Engineer: The target is a STAS domain-containing protein from bacterium ADurb.Bin236: MRDLKVEAKQADNGIELQLVGELIFSDTKQFMTDIPIRVRDKGPCVILNLDKLKFIDSAGLGSILYVSEALRMQCQSLRIINANNIIKNLLSKIKGVGTFILED

The starting nanobody, numbered sequentially, is: EVQLVESGGGLVQTGGSLRLSCTASGSLSDFVYMGWYRQVPGTQYELVAGIVSGGLTLYEDSVKGRFTISRDNAKNTLYLQMNSLKPEDTGMYYCAGLNRVTIAVSWGQGTQVTVSS

Folding the sequences together gives this model.
């Protein structure tokens, strides 16, 4: 089992978080708890860079929805970049419920 | 295809209470995320309350302490208990959820809540 790692770097109007590994059920409670705290007061734009995310399950998709709403309540936007085609397709199916922006 | 059906809306006086219900045609336990959303005509939908299958909840600041989201998998129903209602709570309330089996978002048809002063 591969643990999710979250690596942060400064971005122009906020913060970019690179997700490495897999975002699955075992990771989701920590992800939902930690991400809003970690990005609080780091600027209006939060980017999730998924270029090194290999897999996401349905619990992971739910955690993305939760985080997008939590960030909106902190007056921050969530943008998702560099998802592979499989993950991008899954995120497209849930975009109508969330407030995140999904980039090609 | 899983359907969600809301009920429990109505007309209520300021300070009153309502309990909204959302019943799934399939198993409610198949939803990894569910939420209640509201819309005043001419505006965007806003999340009122959300719940994930692990039990974490999220509330819009304007409803914290007044509204409670809950799910009862035995009754196959998601609830929104709304207390201390205000005129600004008026709107059409929808339940929505992400189904882990179909990887699809389901929306209900909505139930009207009207709070009179």
């Amino acid at each position: 089992m591969r643990d999710l790692k979250v690596e942060a770097k400064q971005a122009d109007n906020g913060i970019e978080l690179q997700l490495v590994g897999e975002l699955i059920f075992s990771d989701t409670k920590q992800f939902m708890t930690d991400i809003p705290i970690r990005v609080r007061d780091k600027g209006p734009c939060v980017i999730l860079n998924l270029d090194k995310l290999k897999f996401i399950d349905s619990a992971g998709l739910g955690s993305i929805l939760y985080v997008s709403e939590a960030l909106r309540m902190q007056c921050q936007s969530l943008r998702i970049i560099n998802a592979n085609n499989i993950i991008k397709n899954l995120l497209s199916k849930i975009k109508g419920v969330g407030t995140f922006i999904l980039e090609d | 295809e899983v359907q969600l059906v809301e009920s429990g809306g109505g007309l209520v006086q300021t300070g009153g209470s309502l309990r909204l219900s959302c019943t799934a045609s399939g198993s409610l336990s198949d939803f990894v995320y569910m939420g209640w959303y509201r819309q005043v005509p001419g505006t965007q939908y806003e999340l009122v309350a959300g719940i994930v299958s692990g039990g974490l909840t999220l509330y819009e600041d304007s409803v914290k302490g007044r509204f409670t989201i809950s799910r009862d998998n035995a009754k196959n129903t998601l609830y929104l208990q709304m207390n201390s209602l205000k005129p600004e709570d008026t709107g059409m309330y929808y339940c929505a959820g992400l189904n882990r089996v179909t990887i699809a978002v389901s929306w209900g048809q909505g139930t009207q809540v009207t709070v009179s002063s």

Analyst: All structures and outcomes here are computed predictions, not verified by measurement.

Engineer: The first trial is L98K in the binder's CDR3, where leucine rests against the target's L61, L65 and I94. What happens?

Analyst: It ranks far lower than the starting design, which remains the parent. No reliable binding pose emerges. Lysine probably puts a charge among hydrophobic side chains that cannot compensate for its loss of water.

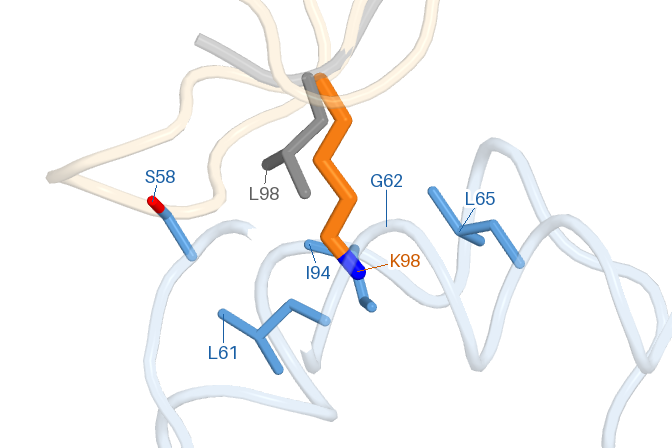
L98K overlaid on the parent's pose near target L61, L65 and I94, with the old side chain gray, the new one orange and target residues blue. Only one of the repeated predictions is pictured each time, with dashes for its possible hydrogen bonds; the discussion ignores those that don't recur across predictions.

Engineer: What about L58P/R100I? In CDR2, L58 lies against target Y66, E69, A70 and M73, while R100 in CDR3 only grazes target S58.

Analyst: The pair is predicted to be strongly deleterious, with no dependable pose. Proline could sacrifice leucine's broad contact and distort the backbone, but the two effects cannot be separated.

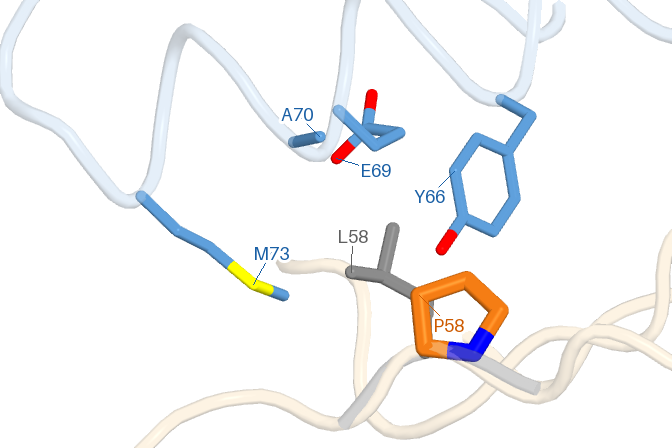
L58P overlaid on the parent's pose, with target Y66, E69, A70 and M73.

Engineer: And Y33N in CDR1? The tyrosine contacts target L65 and V97.

Analyst: Predicted affinity decreases sharply, and the binder's placement becomes uncertain. A small polar amide is probably a poor replacement for a ring covering hydrophobic surface.

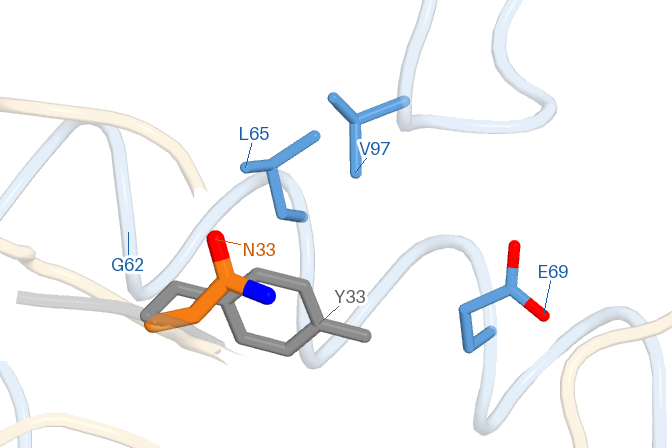
Y33N overlaid on the parent's pose, with target G62, L65, E69 and V97.

Engineer: How does V105I fare? This CDR3 valine sits against target I94 and V97.

Analyst: It ranks higher and becomes the parent. Isoleucine keeps both partners, so its extra carbon may simply fill the same hydrophobic space more snugly.

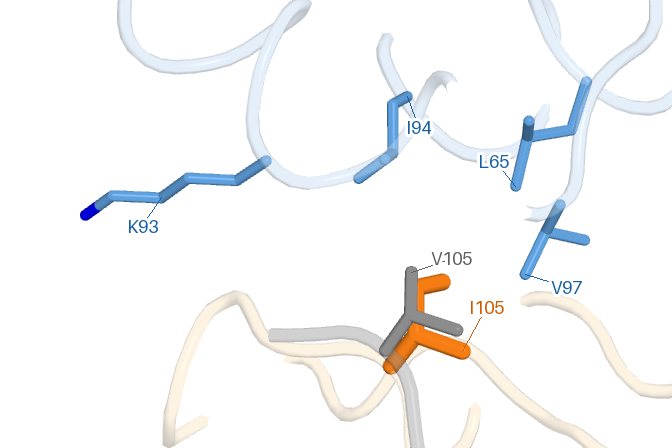
V105I with target L65, K93, I94 and V97.

Engineer: Next is I103L, also in CDR3. In this parent, I103 lightly brushes target S58, L61, L90 and K93.

Analyst: It is predicted to bind much worse. Leucine settles against target S58. Since the two residues are the same size, isoleucine's branching near the backbone may matter for the loop's shape, although the contacts do not explain so large a drop.

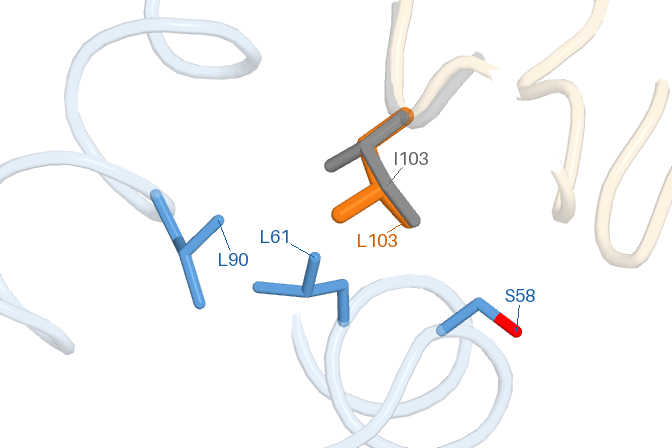
I103L with target S58, L61 and L90.

Engineer: What does Y59F do? This CDR2 tyrosine makes only glancing contact with target M73.

Analyst: It underperforms badly in silico. Phenylalanine still skims M73, and binder I103 gains contact with target L61, so the contacts offer no explanation. The lost hydroxyl might support the nanobody's own structure.

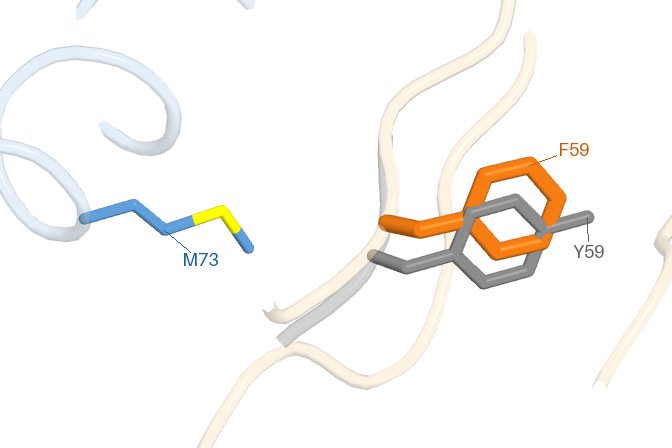
Y59F with target M73.

Engineer: And L56I in CDR2, where leucine leans on target M32 and Y66?

Analyst: It ranks lower. Isoleucine keeps Y66 but trades M32 for K29. Elsewhere, binder Y33 loses target Y66, while binder I103 gains target L61 and L90. Leucine's shape seems better suited to reaching the nonpolar methionine.

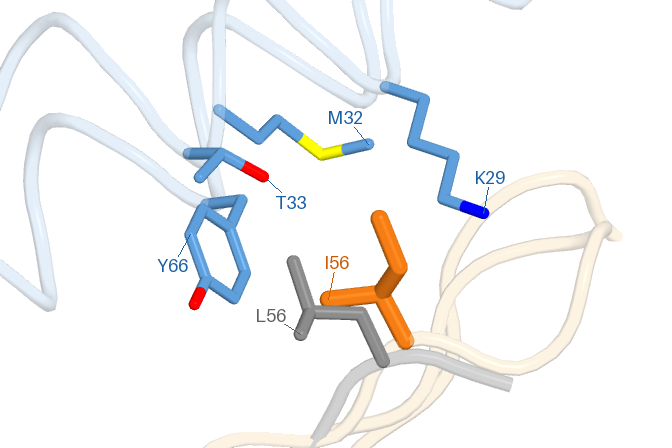
L56I with target K29, M32, T33 and Y66.

Engineer: Consider Y33D. In the current parent, the tyrosine lies against target L65 and Y66.

Analyst: This is predicted to be highly deleterious, leaving no trustworthy pose. Like asparagine, aspartate removes the ring, and it also brings negative charge near target E69. Both results suggest that this site needs a large, mostly nonpolar side chain.

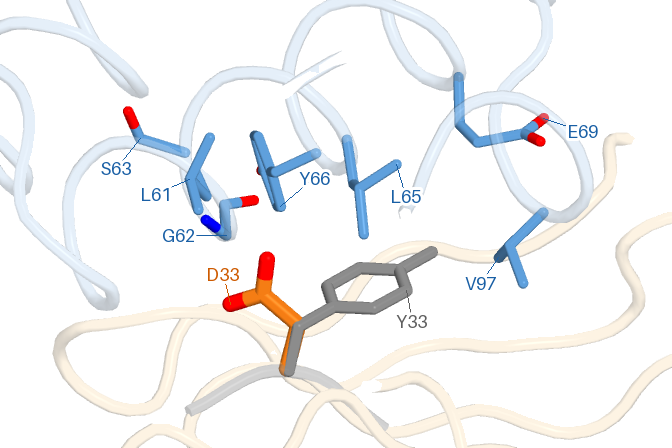
Y33D overlaid on the parent's pose, with target L65, Y66, E69 and V97.

Engineer: What about V32N? This CDR1 valine touches target S58 and A59.

Analyst: Predicted affinity decreases. Asparagine stays against S58 and hydrogen-bonds to both its side chain and its backbone, but loses A59. Binder E60 and I103 also pick up target M73 and L61, respectively. The new hydrogen bonds may not repay the cost of stripping water from the amide.

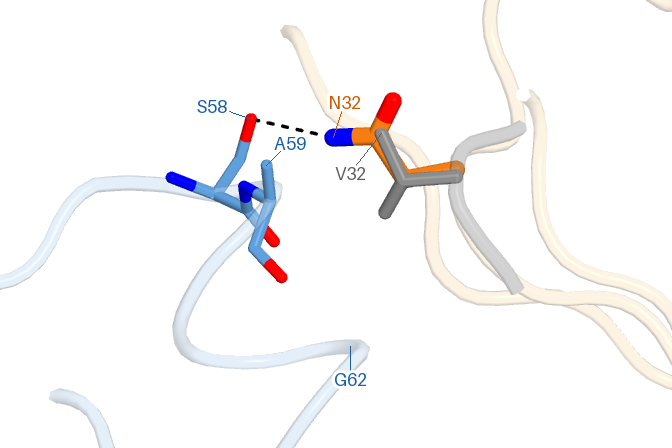
V32N with target S58, A59 and G62.

Engineer: And V32P/Y33F? The valine contacts target S58 and A59, and the tyrosine target L65 and Y66.

Analyst: The pair outperforms the parent in silico and is carried forward with I105. P32 rests on target S58, while F33 covers G62, L65 and Y66. Binder L47 gains a backbone hydrogen bond to target R72, and binder I103 gains target L61 and L90.

Proline may stiffen CDR1, and phenylalanine may lie close to the helix where glycine leaves room. Neither substitution appears alone, so the credit belongs to the pair.

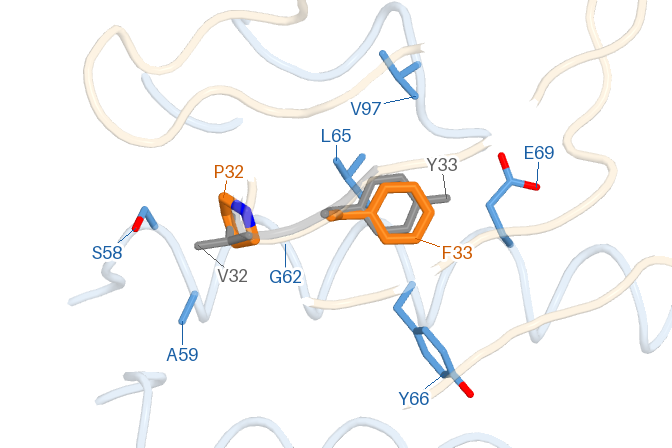
V32P/Y33F with target S58, A59, G62, L65 and Y66.

Engineer: Next is L98K/R100N. Here L98 contacts target L61 and L65, and R100 just reaches target S58.

Analyst: It ranks far lower, without a credible pose. L98K has a similar effect alone, so charge in the hydrophobic patch is the likely cause. That tells us little about R100N.

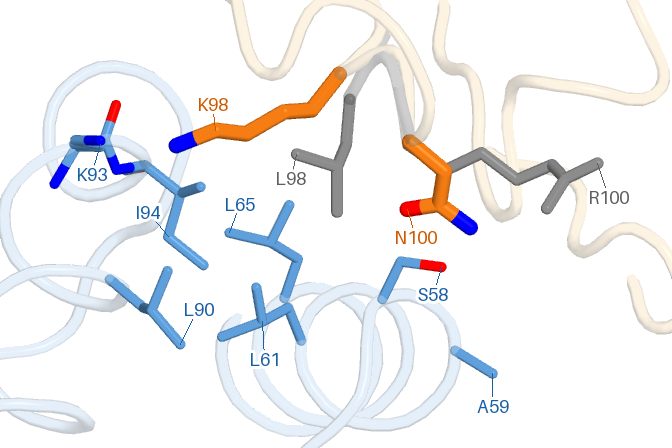
L98K/R100N overlaid on the parent's pose, with target S58, L61, L65 and I94.

Engineer: How about Y59W/L98Y? Y59 grazes target M73, and L98 sits on target L61 and L65.

Analyst: It is predicted to bind far worse, and its pose is unresolved. Tyrosine may crowd the space that leucine fills, while tryptophan removes the hydroxyl at 59, as phenylalanine does. Either or both could be responsible.

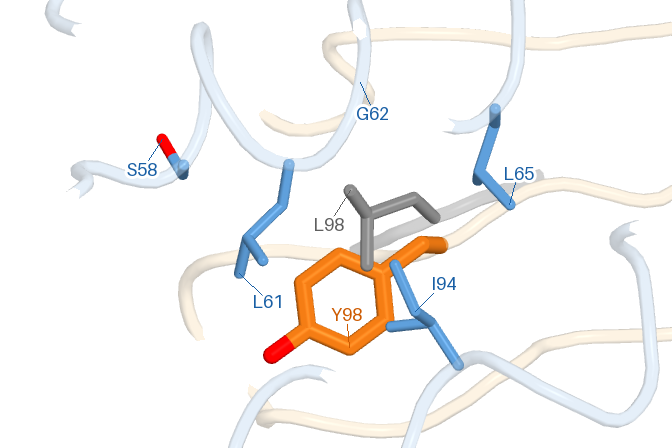
L98Y overlaid on the parent's pose, with target L61, G62, L65 and I94.

Engineer: What follows from I105T, where isoleucine meets target I94 and V97?

Analyst: Predicted affinity decreases steeply. Threonine touches the same partners, but it is smaller and brings a hydroxyl to a nonpolar surface. The order of isoleucine, then valine, then threonine suggests that hydrophobic bulk counts here.

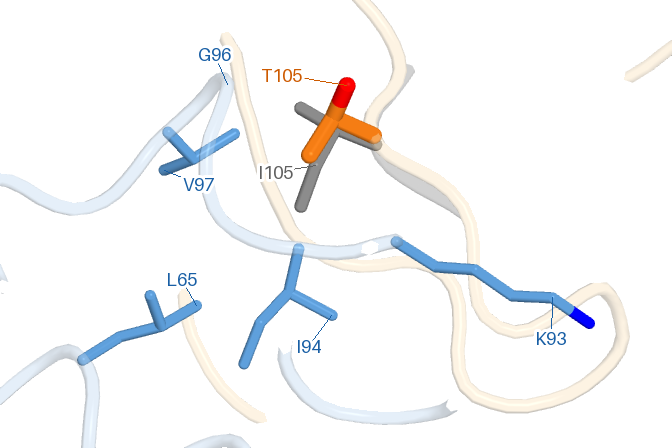
I105T with target L65, K93, I94 and V97.

Engineer: And R100G? The arginine makes only marginal contact with target S58.

Analyst: It is predicted to be beneficial and joins P32, F33 and I105 in the parent. Glycine is just as marginal against S58, so contacts do not explain the gain. It may ease the CDR3 turn or remove an unhelpful bulky charge. The earlier variants at 100 carry other substitutions, so they cannot settle this.

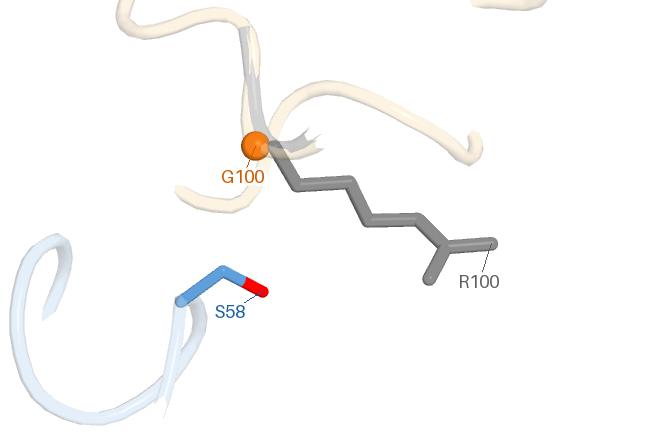
R100G with target S58.

Engineer: What about L58S? The binder's leucine spans target Y66, E69, A70 and M73.

Analyst: It ranks much lower. Serine retains only Y66, and binder L47 loses its backbone hydrogen bond to target R72. Serine is probably too short and polar to cover this stretch of helix. Losing that coverage could also account for the result with L58P/R100I.

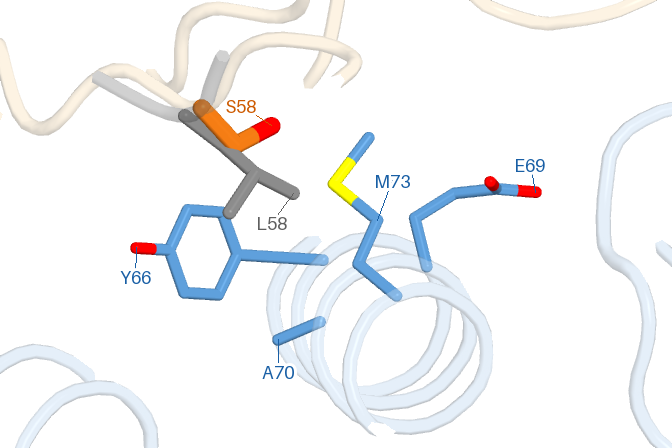
L58S with target Y66, E69, A70 and M73.

Engineer: And I103M? The isoleucine now lies against target L61 and K93.

Analyst: It underperforms in silico, so the parent stays. Methionine keeps L61 and reaches S58 and L90, but gives up K93, and binder L98 loses target I94. Like leucine, it lacks a branch near the backbone and shifts toward S58, suggesting that shape matters beyond hydrophobicity.

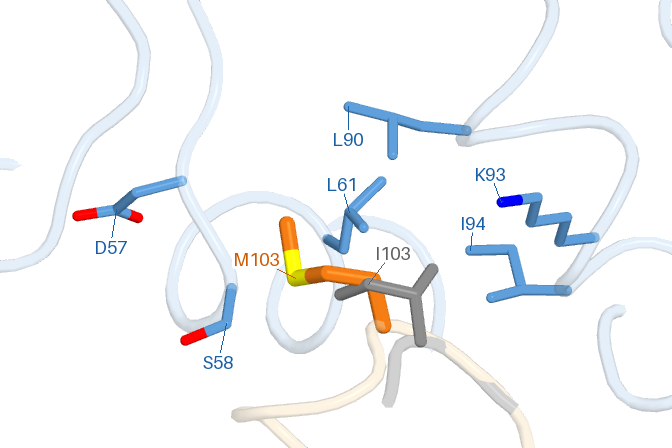
I103M with target S58, L61, L90, K93 and I94.

Engineer: Which design is best overall?

Analyst: V32P/Y33F/R100G/V105I ranks far higher than the start and has a confidently predicted interface: EVQLVESGGGLVQTGGSLRLSCTASGSLSDFPFMGWYRQVPGTQYELVAGIVSGGLTLYEDSVKGRFTISRDNAKNTLYLQMNSLKPEDTGMYYCAGLNGVTIAISWGQGTQVTVSS

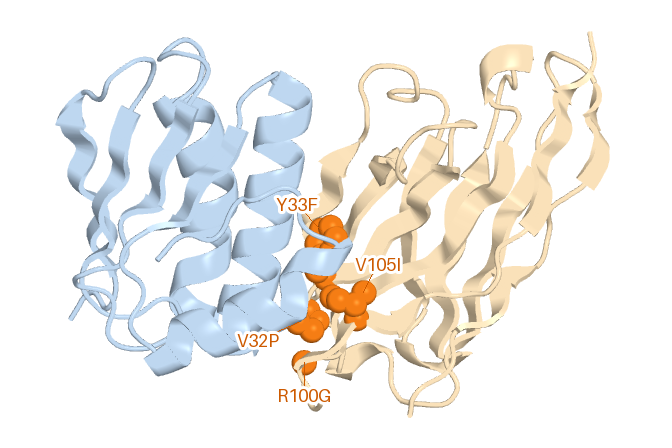
The whole final complex, with the target pale blue, the binder pale orange and side chains that differ from the start as orange spheres.

Engineer: What does this target want from a binder?

Analyst: The predictions favor closely fitted nonpolar side chains on its helices. In CDR3, that means L98 against target L61, L65 and I94, I103 against L61 and K93, and I105 against I94 and V97. Glycine is preferred to arginine at binder position 100.

In CDR1, they favor P32 and F33 together, covering target S58, G62, L65 and Y66. In CDR2, they favor L56 on target M32, T33 and Y66, L58 across Y66, E69, A70 and M73, and keeping tyrosine at 59.

Other binder positions contribute contacts but are never varied. V52 meets target M32 and Y66, the backbone of T57 hydrogen-bonds to Y66, and Y37 touches V97. L47 lies on target E69 and M73 with a backbone hydrogen bond to R72, which also forms a salt bridge with binder E60.

The predictions argue against charge at binder positions 33 and 98, and against small polar residues at 32, 33, 58 and 105, even when they add hydrogen bonds. They also disfavor swapping leucine and isoleucine at 56 or 103, where the branching appears to matter.